# Fitting a two-helix minibinder to NusG

The surface this binder covers on NusG, a transcription termination/antitermination protein from the Rhizobium/Agrobacterium group, combines hydrophobic side chains, exposed loop backbone and several charged residues. The 66-residue minibinder lays two helices across it. Every structure and binding effect described here is a computational prediction, not a measurement.

Target sequence: MVTLNCRINGGRAPWFALRVWTGREKTVENTLDGMGIQALVPMRKGADLRRRHRLIEGQMMPVIQGYVLVQMFPKAEYLTGLQGVEHAIDVLGGCEKPVRLSNKEVSIFNALAQSGVYDAERVVGLVLHSGERVRIMDGPFCGLSAKVVTPSRKGRGDVVVSIRLMGGEVPVTVPLAMLRKL

Starting binder: SIYERALDYQFRRFFSLLSEIGKIMEKIEKTKDEKERKRLERRLERKISRAVDAMFFINILNAIIQ

Backbone model:
Amino acid sequence: MVTLNCRINGGRAPWFALRVWTGREKTVENTLDGMGIQALVPMRKGADLRRRHRLIEGQMMPVIQGYVLVQMFPKAEYLTGLQGVEHAIDVLGGCEKPVRLSNKEVSIFNALAQSGVYDAERVVGLVLHSGERVRIMDGPFCGLSAKVVTPSRKGRGDVVVSIRLMGGEVPVTVPLAMLRKL
Amino acid sequence: SIYERALDYQFRRFFSLLSEIGKIMEKIEKTKDEKERKRLERRLERKISRAVDAMFFINILNAIIQ
């Protein structure tokens, strides 16, 4: 799954920001995907709702509303074509001198989105299970979220987590004390 | 409009902060001195916080425009 983005990306083409009607980001992303155009809408989690004895999990929503990130060769003709997609409005900066985003900037944006730094309030848990999301609170990956791969024994020692970074998933061993449940 | 110019500014600022975050992350990977590493990690936290602020402003401005 992660390797698909790397292969489709081709490595070198810059990214552009396509403005779309708010609420249509995933629709446009799907349309572009169906046309074979690499697109991305980084997502965040909205606030959880407390209702008596139930916690209703927050809705997933775009980190930046009204935009779809699009990777393509930087020709004004192609960018003008993007503006013709249903629900698309314009390209940030115009088609003649569009704002260009590097693969690295987009990858970091996506990694930070997946880390949960943009998420609303979260409930802090005490016990970690495989597949749970955590935030790294210290070290070189501070602020990033990760998925628990191998939980610690008896709440001690190191935890192996998976971090999505630069279009791939990277396992990292992190002391339990540096992790917080999302 | 004024709001569209402000949106463009915040969008550019957001990605500029992401570029800085990437550079700090690279420095942290290369640093062997624990005190320097901690200093860089605190700087990284501040930059991430500012990126969250920029995200917030982008979403408010876009809601006003649309």

Each trial mutates the incumbent, the best binder so far, and is compared with it.

## Where the two helices meet the target

What happens on changing phenylalanine 15 to leucine and asparagine 62 to proline? Phe15 rests against the target's Leu101, Glu105 and Phe109, while Asn62 hydrogen-bonds to the backbone of target Gln65. The pair is predicted to bind more weakly. Leu15 reaches only Leu101, Pro62 has no lasting contact, and the binder shifts. Either the smaller side chain or a proline disrupting helix 2 could be responsible.

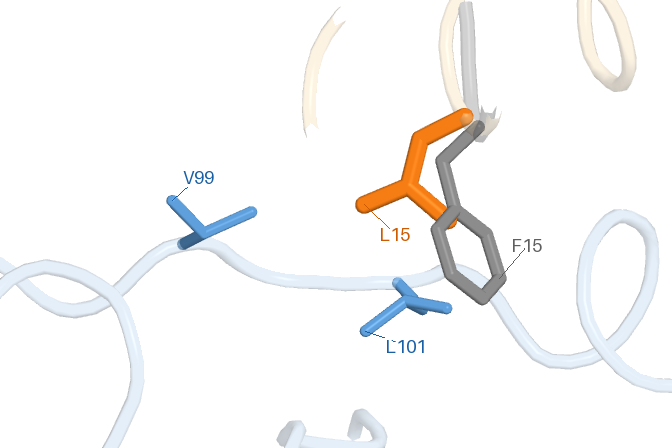
Phenylalanine 15 to leucine near target Val99 and Leu101, with the old binder overlaid on the new pose; old side chains are gray, new ones orange and target residues blue. Here and below, any dashes link polar atoms that lie close in one sampled model; the text follows the consensus of the predictions, so the two can differ.

How does valine 52 to isoleucine fare? Val52, on helix 2, contacts the target's Tyr118. Computed binding goes up, and this design becomes the incumbent. Ile52 keeps Tyr118 and adds target Met137, so its extra carbon probably fills space between the two.

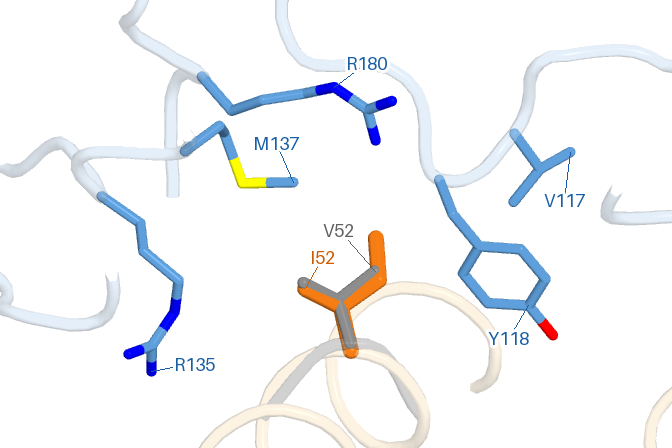
Valine 52 to isoleucine among target Tyr118, Arg135 and Met137, with the old binder overlaid on the new pose.

## Helix 2 and the surface around target Met137

What about phenylalanine 56 to glutamate with isoleucine 65 to methionine? Phe56 lies against the target's Arg44, Arg135, Met137, Cys142 and Gly143, whereas Ile65 only grazes target Arg19. The design scores far below the incumbent. Neither new residue holds a contact, and binder Ile52 loses Met137. Lost packing may contribute, but the two mutations cannot be separated.

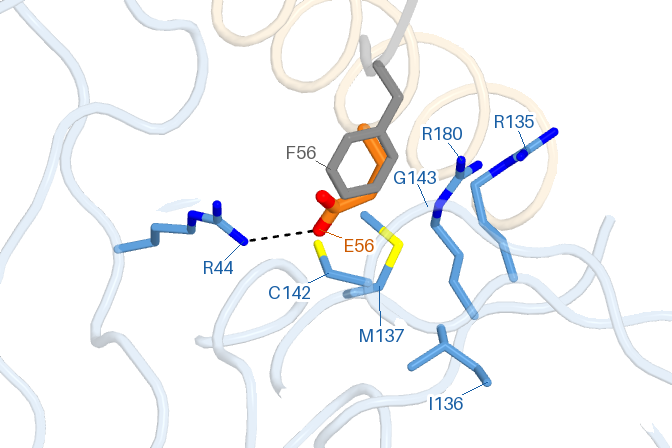
Phenylalanine 56 to glutamate beside target Arg44, Arg135, Met137 and Cys142.

And if phenylalanine 56 to glutamate accompanies glutamate 45 to arginine? Phe56 covers the Met137 patch, and Glu45 forms a salt bridge with target Arg122. This combination is expected to hurt. Both positions disengage, and binder Asp53 loses its salt bridge to target Arg135. Arg45 plausibly repels its former partner, while Glu56 finds no steady partner despite the nearby arginines.

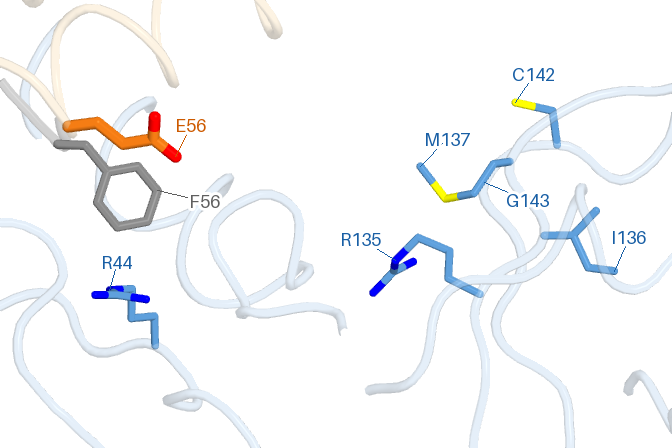
Phenylalanine 56 to glutamate near target Arg44, Arg135 and Met137.

## Helix 1 and its neighbors

What does phenylalanine 14 to leucine do? Phe14 nestles among the target's Ile64, Phe109 and Tyr118. Predicted binding goes down. Leu14 only brushes the first two and misses Tyr118, suggesting that this site needs the reach and broad face of a ring.

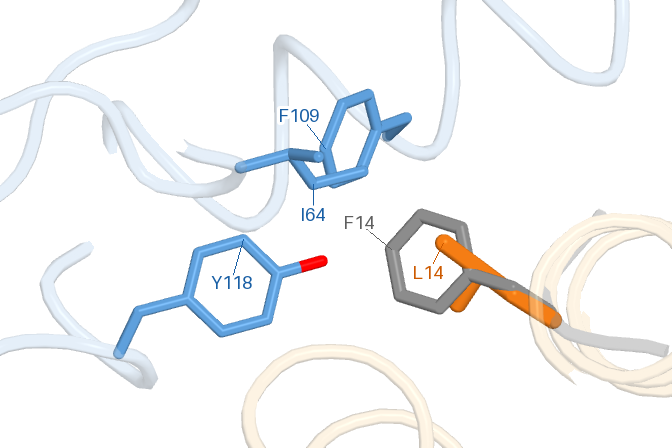
Phenylalanine 14 to leucine among target Ile64, Phe109 and Tyr118.

What comes of leucine 7 to methionine plus serine 49 to asparagine? Leu7 contacts target Tyr67, and Ser49 lightly touches target Leu182. The pair is predicted to bind more tightly, and both mutations join Ile52 in the incumbent. Met7 spans Tyr67 and target Leu92, while Asn49 only skims target Arg135. Binder Asn62 also gains a hydrogen bond to target Thr22. Methionine's longer reach is a plausible explanation, though it is not tested alone.

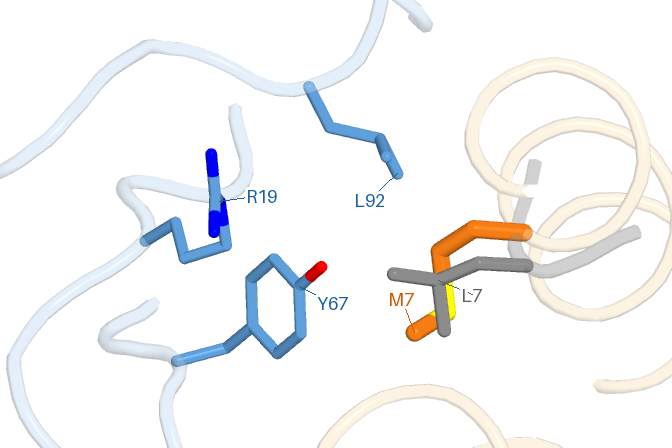
Leucine 7 to methionine beside target Arg19, Tyr67 and Leu92.

## The target's loops

How do aspartate 8 to glutamate and isoleucine 58 to methionine compare? Asp8 sits against target Val99, and Ile58 against target Ile64. They are predicted to be tolerated, with no real gain, so the incumbent stays. Glu8 adds the target's Leu92 and Gly93, and Met58 keeps Ile64, but binder Met55 loses Ile64. The gains and losses may cancel.

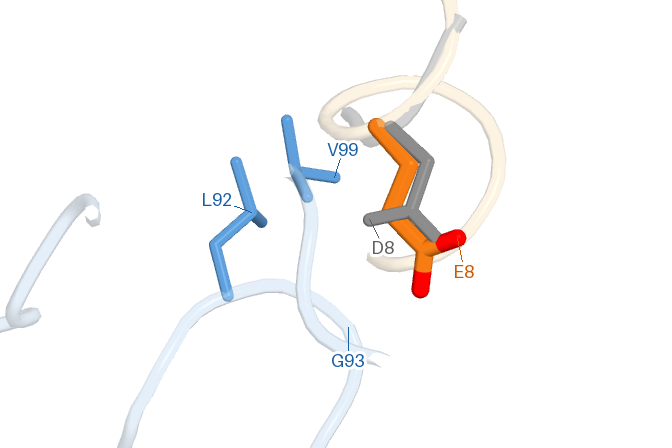
Aspartate 8 to glutamate near target Leu92, Gly93 and Val99.

What follows from phenylalanine 56 to leucine with asparagine 59 to isoleucine? Phe56 covers the Met137 patch, while Asn59 hydrogen-bonds to the backbone of the target's Val63 and Gln65. Computed binding drops sharply. Leu56 retains much of the patch but loses target Cys142, and Ile59 hardly meets the loop. Isoleucine's side chain cannot form hydrogen bonds, which likely accounts for part of the drop.

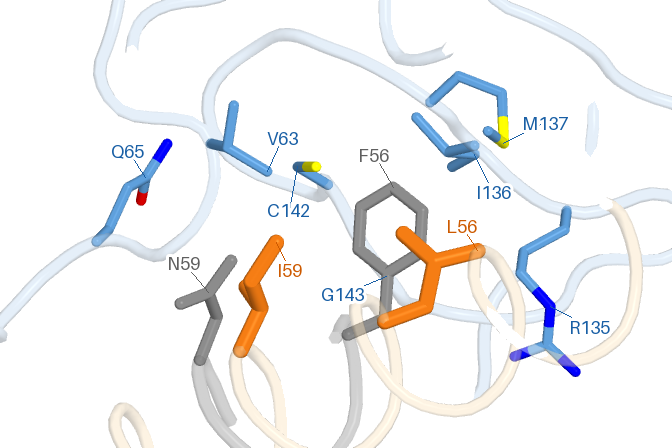
Phenylalanine 56 to leucine and asparagine 59 to isoleucine, with target Val63, Gln65, Met137 and Cys142.

Does arginine 12 to tyrosine change anything? Arg12 leans on target Val99. The design scores level with the incumbent and is not kept. Tyr12 holds Val99 and hydrogen-bonds to the backbone of target Arg100, while binder Gln66 loses target Trp21. An added hydrogen bond need not bring a net gain.

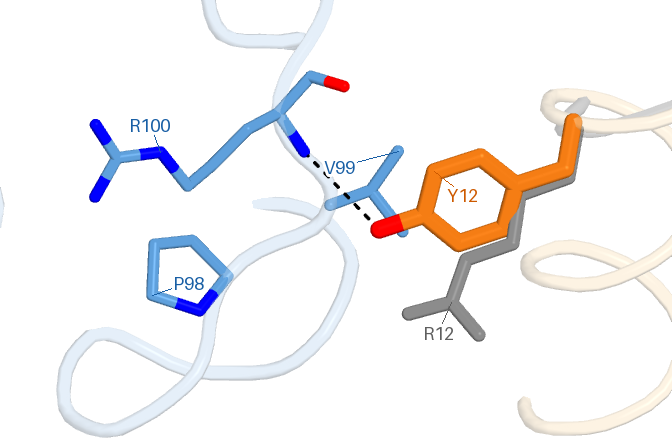
Arginine 12 to tyrosine beside target Pro98, Val99 and Arg100.

What is the effect of asparagine 59 to threonine? Asn59 makes backbone hydrogen bonds to the target's Val63 and Gln65. The mutant is predicted to bind more weakly. Thr59 makes neither bond, and binder Met55 loses target Ile64. Polarity alone seems insufficient: asparagine's amide can both donate and accept hydrogen bonds, and it reaches farther than threonine's hydroxyl.

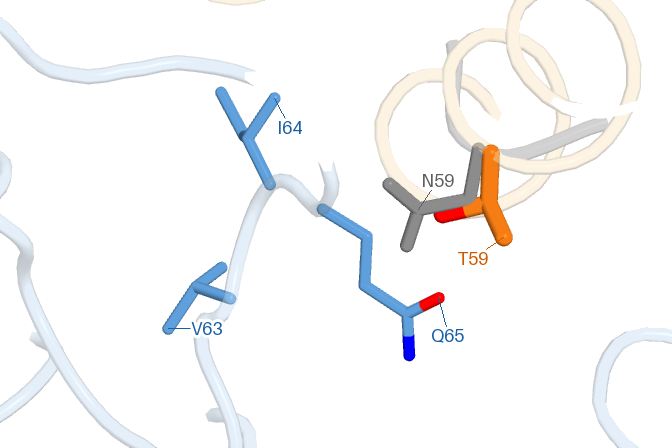
Asparagine 59 to threonine beside target Val63, Ile64 and Gln65.

## The aromatic contacts on both helices

How does the binder respond to phenylalanine 11 to glycine and aspartate 53 to leucine? Phe11 sits among the target's Ala17, Ile64, Tyr67 and Leu92, and Asp53 pairs with target Arg135. The combination is predicted to be severely damaging. Gly11 scarcely reaches Leu92, and the binder moves, with Leu53 now against the target's Asp138, Gly139 and Met178. Emptying a hydrophobic pocket and removing a salt bridge could both contribute.

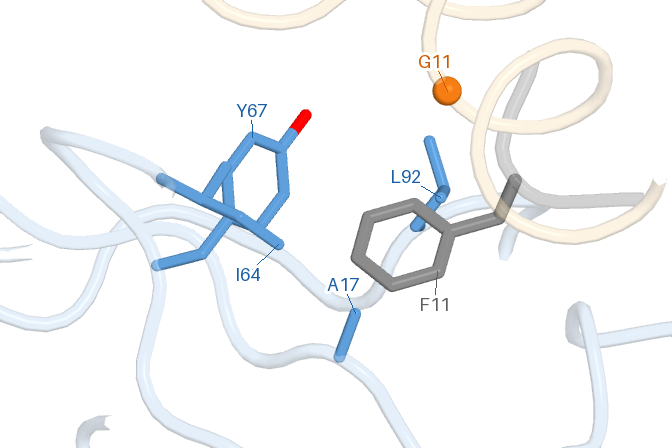
Phenylalanine 11 to glycine among target Ala17, Ile64, Tyr67 and Leu92.

What of phenylalanine 14 to proline together with phenylalanine 56 to leucine? Phe14 contacts the target's Ile64, Phe109 and Tyr118, and Phe56 the Met137 patch. This design falls far below the incumbent in computed binding. Pro14 has no stable contact, and Leu56 keeps only Met137. Besides removing a ring, proline probably distorts helix 1, since it lacks the backbone NH a helix uses.

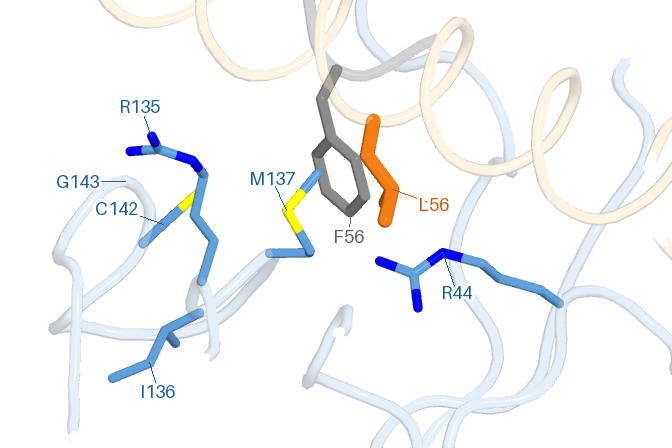
Phenylalanine 56 to leucine near target Arg135, Met137 and Cys142.

Where do aspartate 8 to isoleucine and phenylalanine 56 to lysine leave the design? Asp8 touches target Val99, and Phe56 the Met137 patch. Computed binding is about unchanged, and the incumbent stands. Ile8 contacts the target's Leu92, Gly93 and Val99, while Lys56 has no steady partner. Ile8 may compensate, but the contacts do not fully explain the result. Phe56 is evidently not indispensable in every setting.

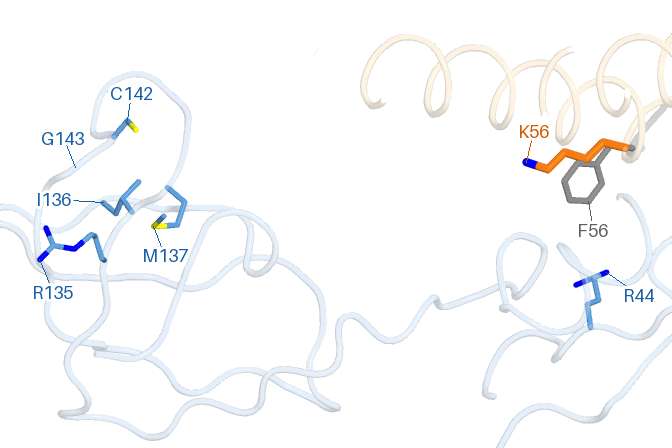
Phenylalanine 56 to lysine near target Arg44, Arg135 and Met137.

What happens with methionine 7 to phenylalanine and phenylalanine 56 to methionine? Met7 contacts the target's Tyr67 and Leu92, and Phe56 the patch including Arg135 and Met137. The swap is expected to hurt. Phe7 keeps both partners, Met56 loses Arg135, and binder Phe11 slips off target Ile64. A rigid ring at position 7 may disturb its neighbors, though either mutation could be responsible.

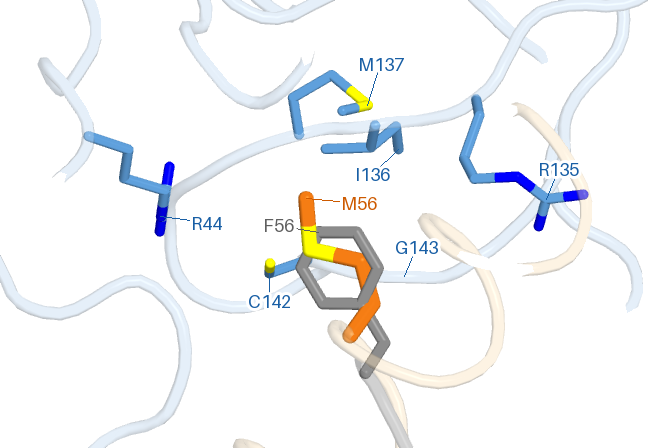
Phenylalanine 56 to methionine beside target Arg135, Met137, Cys142 and Gly143.

How about aspartate 8 to lysine with phenylalanine 56 to tyrosine? Asp8 meets target Val99, and Phe56 again covers the Met137 patch. The design scores about even with the incumbent and is set aside. Lys8 adds target Leu92, and binder Arg12 trades Val99 for a hydrogen bond to the backbone of target Arg100. Tyr56 keeps most of the patch but loses Arg135, so opposing effects may balance.

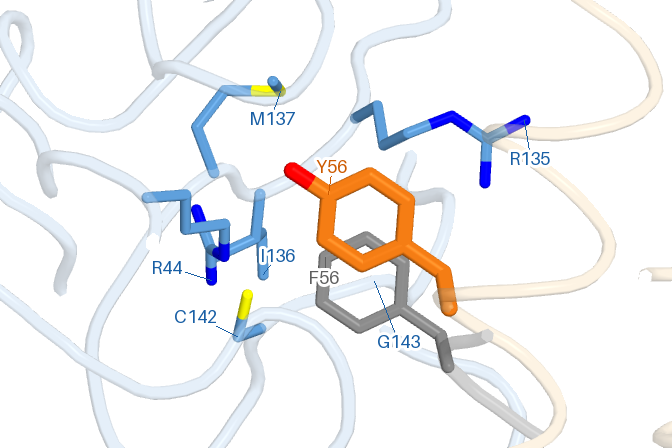
Phenylalanine 56 to tyrosine beside target Met137, Cys142 and Gly143.

## Helix 1 near target Val99 and Glu105

And aspartate 8 to lysine with serine 19 to glycine? Asp8 contacts target Val99, while Ser19 grazes the target's Glu105 and Ile108. The pair is predicted to be advantageous, and both mutations are kept. Lys8 lies against target Leu92 and Val99, and Gly19 just brushes Ile108. Binder Arg12 bonds to the backbone of target Arg100 and forms a salt bridge with Glu105. Removing Asp8 may free Arg12 from an attraction within its own helix, although neither mutation is isolated.

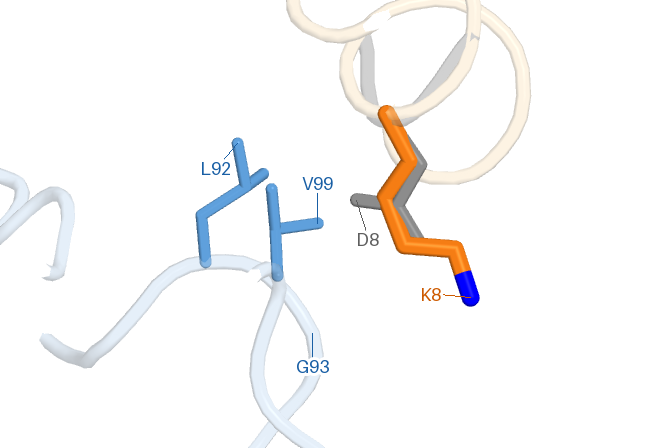
Aspartate 8 to lysine near target Leu92, Gly93 and Val99.

## What this NusG surface wants

The best design overall carries Met7, Lys8, Gly19, Asn49 and Ile52. It scores far above the starting binder, and its interface is predicted with confidence.

Final binder: SIYERAMKYQFRRFFSLLGEIGKIMEKIEKTKDEKERKRLERRLERKINRAIDAMFFINILNAIIQ

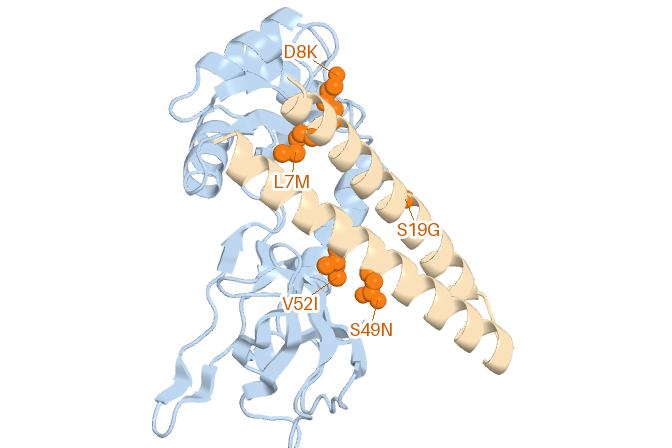
The final complex, with the target pale blue, the binder pale orange and side chains that differ from the start as orange spheres.

On helix 1, the predictions favor large hydrophobic side chains at binder positions 11, 14 and 15, where phenylalanines cover the target's Ile64, Tyr67, Leu101, Phe109 and Tyr118. The evidence is cleanest for Phe14. Methionine appears to suit position 7, while positions 8 and 12 accept varied chemistry.

On helix 2, they favor Ile52 between target Tyr118 and Met137, and the amide of Asn59 against the backbone of target Val63 and Gln65. Phenylalanine is a sound choice at position 56, although designs with tyrosine or lysine hold level when position 8 also changes. Binder Glu45 and Asp53 complement target Arg122 and Arg135.

The predictions argue against shrinking the helix 1 rings or replacing Asn59. With less certainty, because these mutations come in pairs, they also disfavor prolines in the helices, giving up those two salt bridges, and glutamate, leucine or methionine at position 56.